Student: How does a nanobody grip a helical surface crowded with glutamates, whose charges are costly to pull out of water? The target is an HPt domain-containing protein from a Gammaproteobacteria bacterium.

Target sequence: MGDQSESVAAQMAALREKYAKKLRGRVEEIQSHWETLQADWQPNLVEELHREAHTIAGTGLTFGFKQLGETARQLEHAIQPLSQSEQPPNEAQSQQIVTLISELQQAVEQSDE

Starting nanobody: QVQLQESGGGLVQPGGSLRLSCAASGFTMDIYDFRWYRQAPGEEREFVAFISGSEDYTNYADSVKGRFTISRDNGKNTLYLQMNSLKPEDTAVYFCVAGRRGRGASWGQGTQVTVSS

A model of the two together, with the target as the first chain:
Amino acid sequence: MGDQSESVAAQMAALREKYAKKLRGRVEEIQSHWETLQADWQPNLVEELHREAHTIAGTGLTFGFKQLGETARQLEHAIQPLSQSEQPPNEAQSQQIVTLISELQQAVEQSDE
Amino acid sequence: QVQLQESGGGLVQPGGSLRLSCAASGFTMDIYDFRWYRQAPGEEREFVAFISGSEDYTNYADSVKGRFTISRDNGKNTLYLQMNSLKPEDTAVYFCVAGRRGRGASWGQGTQVTVSS
């Protein structure tokens, strides 16, 4: 009970800020995994990339980052065929993923403003 | 160009601990993310741990979660992997990797960890 409205608002703002920082790290991890895969394609590592995209897609809307969540879902869908294949992506698939990761990075940076 | 040198590997008994170090040079460490990967003989390379540039975010492979801790000391330009409760399945060459948005990955040469009774 105690201090209700001001304390709750301060707690919500802090939670959202901590979430945004974790999203930055998750997007850094996505970029990191993608760069590793581009240099040395290893099908078993695609699942880590897919899992991270899935996490952002599911939680982005929950914390009010709609564009981030939608972009992450597009990325998740672009990665899914690669997780079902032992073949590296073709040029079109690679370009799509590069573009979506760039958009994801942009969305995270804009949410800091 | 980033240059990375791993150390701290060796032979240890099951249940033991090791701390790997990765000395980084040729850059300002605080804007790079870092990773550890490992590769056992005849196996594909496996993700172990990740730490973001801001240090606010870490992630681990399920197989090492709760036993391994990644950390960094930007003042010493050194990345660490603390490995506890080691198992024979952790036997591998361990590689540190540095990355920065759009710049690709730089790899160390690896350090051998052997867990055997």

Tutor: Every structure and outcome here is a prediction, with no binding measurement behind it. Numbering runs sequentially along each chain, and replacements are always in the binder.

Student: What does the first round do, with Asp33→Glu in CDR1 and Asn59→Glu in CDR2?

Tutor: It ranks lower than the start, which remains the current lead. Asn59 originally hydrogen-bonds to target Glu29 and Glu52, while Asp33 lies near target Glu28. The variant cannot be placed reliably, but repulsion between acids is plausible.

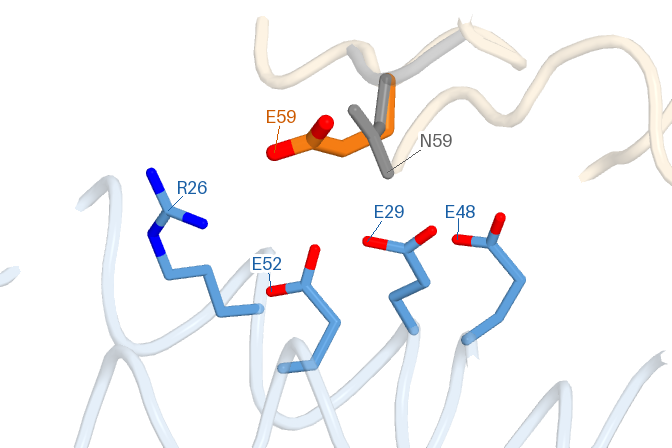
Asn59→Glu is overlaid on the earlier pose near target Glu29 and Glu52, with the old side chain gray, the new orange and target residues blue. The close-ups each come from a single predicted structure, whose polar contacts are dashed; the text follows the consensus of the predictions, so the two can differ.

Student: And Tyr57→Asp in CDR2 with Gly104→Arg in CDR3?

Tutor: That ranks far lower. Tyr57 lies against target Gly25, Arg26 and Glu29, hydrogen-bonding to Glu29 and Glu52; Gly104 grazes target Glu35. No dependable pose emerges, though aspartate would presumably sacrifice the ring's packing and face other acids.

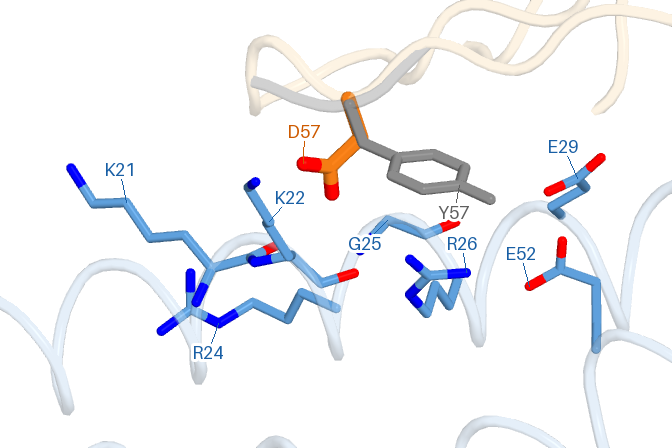
Tyr57→Asp is overlaid on the earlier pose beside target Gly25, Arg26 and Glu29.

Student: What about Ser52→Leu and Gly53→Ser in CDR2?

Tutor: They are predicted to destabilize the complex greatly. Both original residues skim target Glu28, and Ser52 also target Gly25. Leucine may crowd that helix, but there is no trustworthy pose to check.

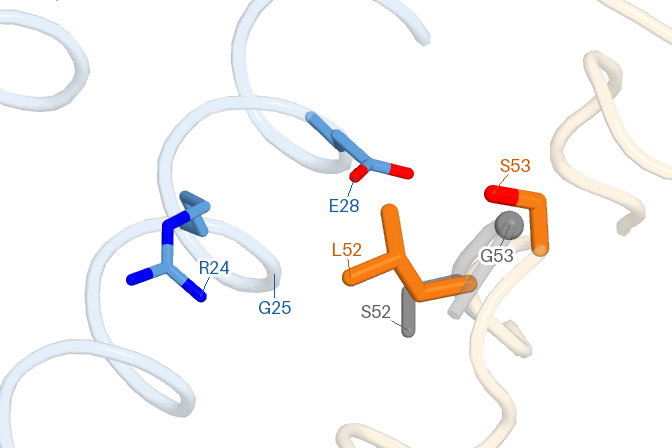
Ser52→Leu and Gly53→Ser are overlaid on the earlier pose near target Gly25 and Glu28.

Student: How do Gly53→Thr and, in CDR3, Arg100→Asn fare?

Tutor: The pair ranks far higher and becomes the current lead. Thr53 hydrogen-bonds to target Glu28 through both backbone and hydroxyl, donors well suited to a carboxylate. Asn100 gives up a faint contact with target Glu35, which gains a salt bridge to binder Arg35 and a bond to binder Gly104's backbone. Either replacement could contribute.

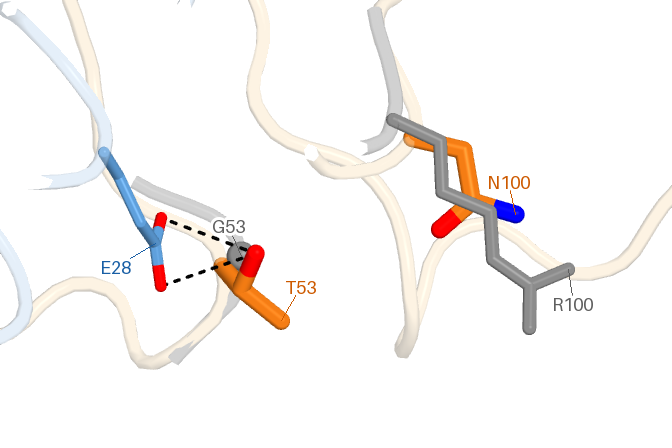
Gly53→Thr and Arg100→Asn appear with target Glu28.

Student: Next, Thr53→Ser with Asn59→His?

Tutor: This ranks lower. Ser53 keeps both bonds to target Glu28, whereas His59 holds target Glu29 but loses Glu52. That suggests asparagine's amide bridges those acids better.

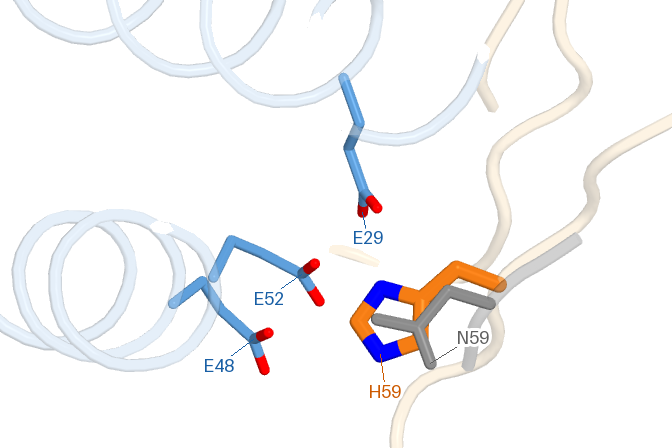
Asn59→His appears with target Glu29, Glu48 and Glu52.

Student: What follows from Ser52→Thr and, in CDR3, Arg101→Lys?

Tutor: Together they are predicted to destabilize the complex. Thr52 presses closer to target Gly25 and Glu28, and Lys101's backbone bonds to target Glu35. However, binder Arg35 loses its salt bridge, and binder Tyr37 and Tyr57 lose bonds to target Thr36 and Glu52, respectively, perhaps outweighing the gains.

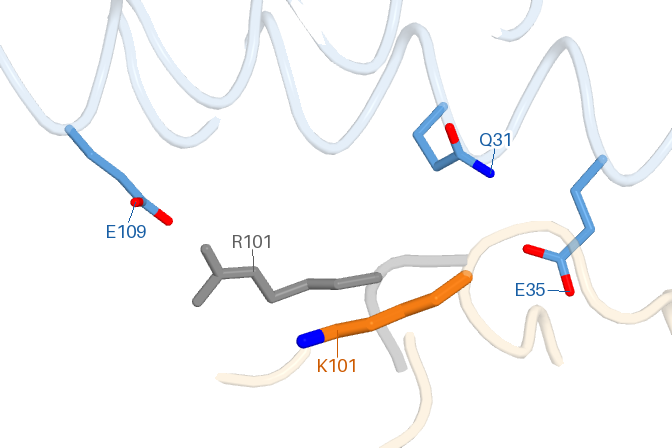
Arg101→Lys appears with target Gln31, Glu35 and Glu109.

Student: And Ser52→Tyr with Asn59→Ala?

Tutor: The variant ranks far lower, with no reliable placement. A bulky ring may not fit where serine skims the helix, and alanine cannot make asparagine's bonds to target Glu29 and Glu52.

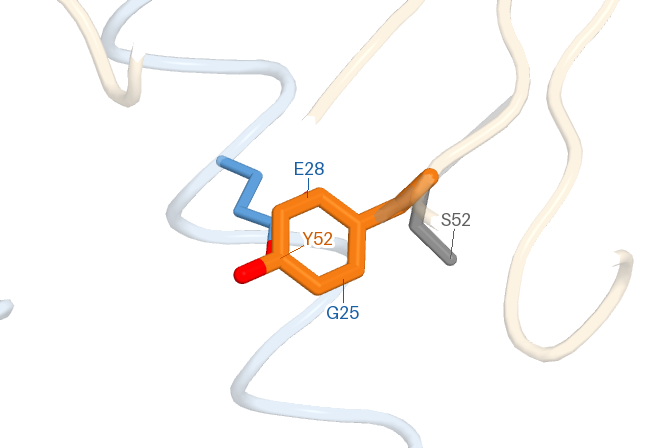
Ser52→Tyr is overlaid on the earlier pose near target Gly25 and Glu28.

Student: Suppose Arg101→Lys comes with Arg35→Lys in CDR1?

Tutor: That ranks higher, and both carry forward. Lys35 trades arginine's salt bridge for hydrogen bonds to target Ser32 and Thr36. Lys101 exchanges a light touch on target Gln31 for a backbone bond to Glu35. The earlier Lys101 variant loses the same tyrosine bonds, so the difference seems to lie in gaining Lys35, keeping Ser52, or both.

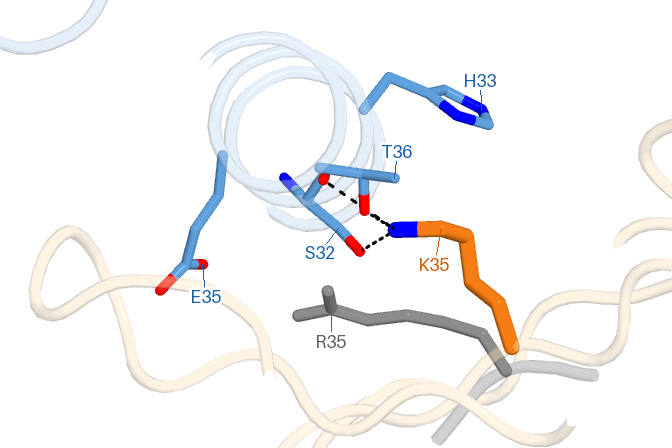
Arg35→Lys appears with target Ser32, His33, Glu35 and Thr36.

Student: How about Ser52→Val and Thr53→Arg?

Tutor: They rank lower. Val52 rests against target Glu28 and Arg53 forms a salt bridge with it, but threonine's hydrogen bonds disappear, as does binder Phe50's packing there. An opposite charge apparently does not guarantee a gain.

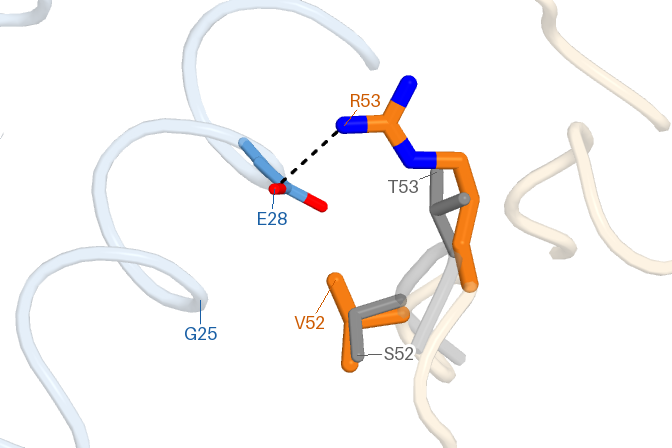
Thr53→Arg and Ser52→Val appear with target Gly25 and Glu28.

Student: What happens with Lys35→Asn and Tyr57→His?

Tutor: They are predicted to destabilize the complex greatly. Asn35 bonds to target Ser32 and His33 but misses Thr36. His57 keeps a bond to target Glu29 yet stops packing against it and Lys22, while binder Asn59 loses target Glu52. Both shorter side chains may lack reach.

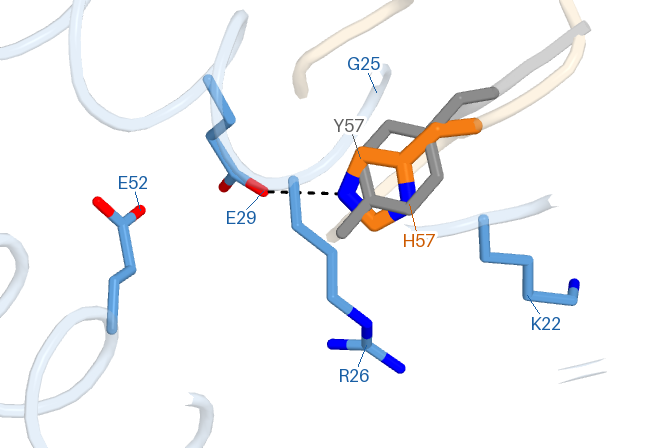
Tyr57→His appears with target Lys22, Gly25, Arg26 and Glu29.

Student: And Asp33→Ser with Gly99→Ala in CDR3?

Tutor: These are predicted to stabilize the complex, and both join the current lead. Ser33 gives up a bond to target Ser32 but settles against Glu28, probably relieving aspartate's repulsion from Glu28 and Glu35. Where glycine only grazes target Glu35, Ala99 meets target Ser32. Binder Lys35 also gains a bond to target His33. Neither replacement can be credited alone.

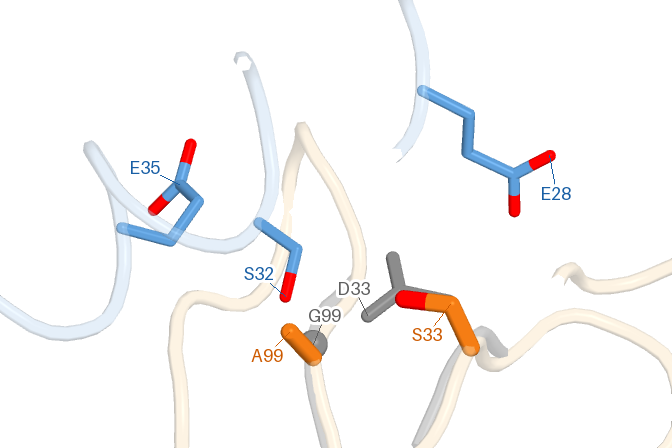
Asp33→Ser and Gly99→Ala appear with target Glu28, Ser32 and Glu35.

Student: Where do Tyr57→Glu and Lys101→Asn land?

Tutor: They rank far lower. Of tyrosine's broad footprint, Glu57 keeps only target Gly25, and it brings another acid near Glu29. The current lead's Lys101 lies along target Gln31 and bonds to Gln105; Asn101 merely brushes them. Both losses probably matter.

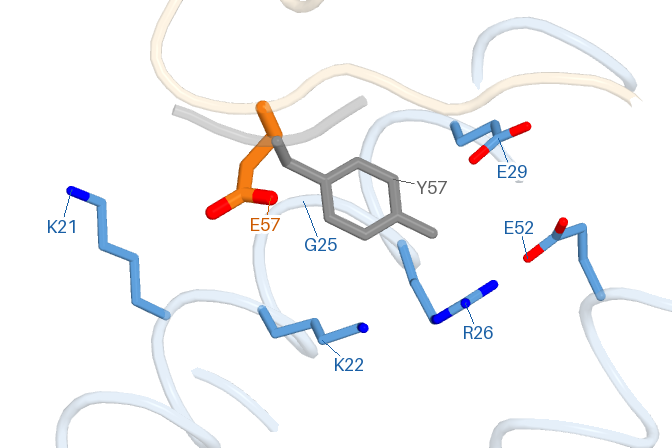
Tyr57→Glu appears with target Gly25, Arg26, Glu29 and Glu52.

Student: What of Thr53→Leu and, in CDR3, Ala105→Leu?

Tutor: This round ranks lower. Leu53 retains the backbone bond to target Glu28 but has no hydroxyl to offer. Leu105 contacts target Thr36 instead of alanine's partner Glu35, possibly displacing binder Tyr37, which loses its packing against Thr36.

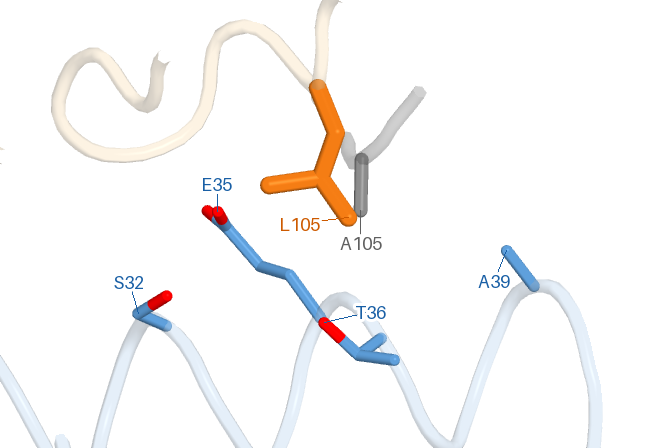
Ala105→Leu appears with target Glu35, Thr36 and Ala39.

Student: And Thr53→Val with Tyr57→Gly?

Tutor: The pair is predicted to destabilize the complex greatly. Valine resembles threonine in shape but loses the side-chain bond to target Glu28. Gly57 makes no lasting contact, and removing tyrosine's whole footprint is likely costly.

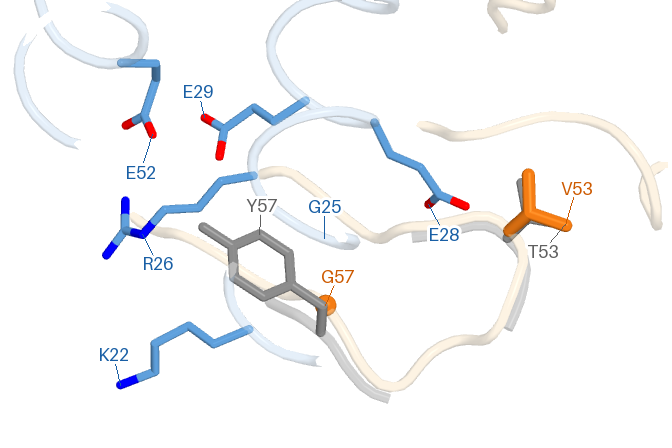
Tyr57→Gly and Thr53→Val appear with target Gly25, Arg26, Glu28 and Glu29.

Student: How does Phe50→His in CDR2 do with Lys101→Gln?

Tutor: It ranks far lower. Phe50 covers target Glu28, Glu29 and Ser32, while the smaller, more polar histidine reaches only Glu29. Gln101 bonds to target Ser32 instead of Gln105, and binder Lys35 loses its bonds to target Ser32 and His33. Reduced packing and that disrupted network may both contribute.

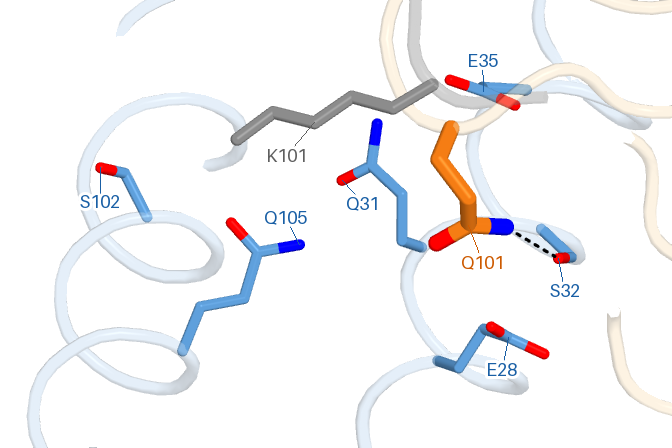
Lys101→Gln appears with target Glu28, Gln31, Ser32 and Gln105.

Student: What about Ser52→Asp and Gly104→Asp?

Tutor: They rank far lower, and the pose is uncertain. The original residues skim target Glu28 and Glu35, respectively, so each new carboxylate would probably face a like charge.

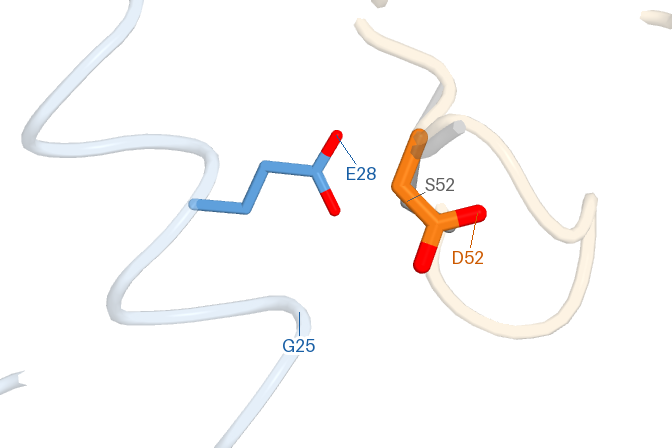
Ser52→Asp is overlaid on the earlier pose near target Gly25 and Glu28.

Student: And Lys35→Tyr with Ser52→Asp?

Tutor: This is predicted to destabilize the complex greatly. The binder adopts a different pose, with Tyr35 against target Val8 and Gln11, and Asp52 against target Thr59. Losing lysine's bonds while adding an acid near target Glu28 may make the original site unfavorable.

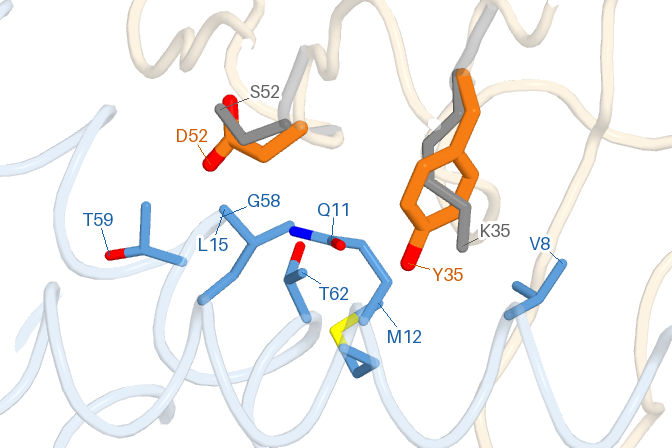
Lys35→Tyr and Ser52→Asp appear near target Val8, Gln11 and Thr59, with the old binder overlaid on the new pose.

Student: Which design is best overall?

Tutor: The one carrying Asp33→Ser, Arg35→Lys, Gly53→Thr, Gly99→Ala, Arg100→Asn and Arg101→Lys. It ranks far higher than the start, with a confidently predicted interface.

Final nanobody: QVQLQESGGGLVQPGGSLRLSCAASGFTMDIYSFKWYRQAPGEEREFVAFISTSEDYTNYADSVKGRFTISRDNGKNTLYLQMNSLKPEDTAVYFCVAANKGRGASWGQGTQVTVSS

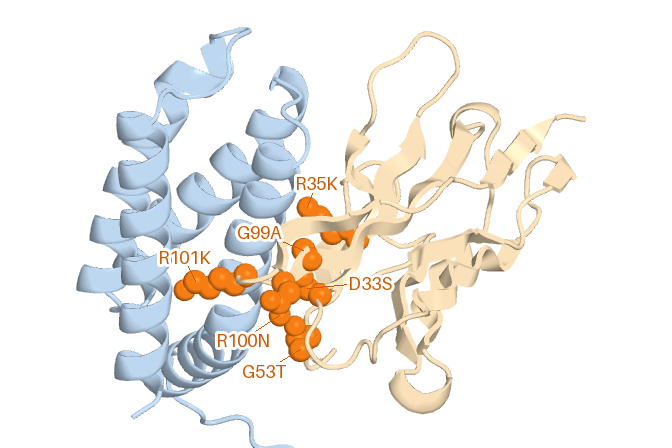
The final complex shows the target in pale blue and the binder in pale orange, with changed side chains as orange spheres.

Student: So what does this target want from a binder?

Tutor: The predictions favor neutral hydrogen-bond donors facing its acids: binder Thr53 for target Glu28, and binder Asn59 for target Glu29 and Glu52. They favor large aromatic rings, binder Phe50 and Tyr57, along the helix. Binder Lys35 suits target Ser32, His33 and Thr36, while binder Lys101 reaches target Gln31 and Gln105. Framework Tyr37, Phe47 and Trp107 add packing, though no round varies them.

Small, uncharged side chains appear to suit binder positions 33, 52 and 99. The predictions disfavor acids near the glutamates, anything larger than serine at 52, and losing the hydroxyl at 53 or the tyrosine at 57. Because replacements come in pairs, each single-position preference remains an inference.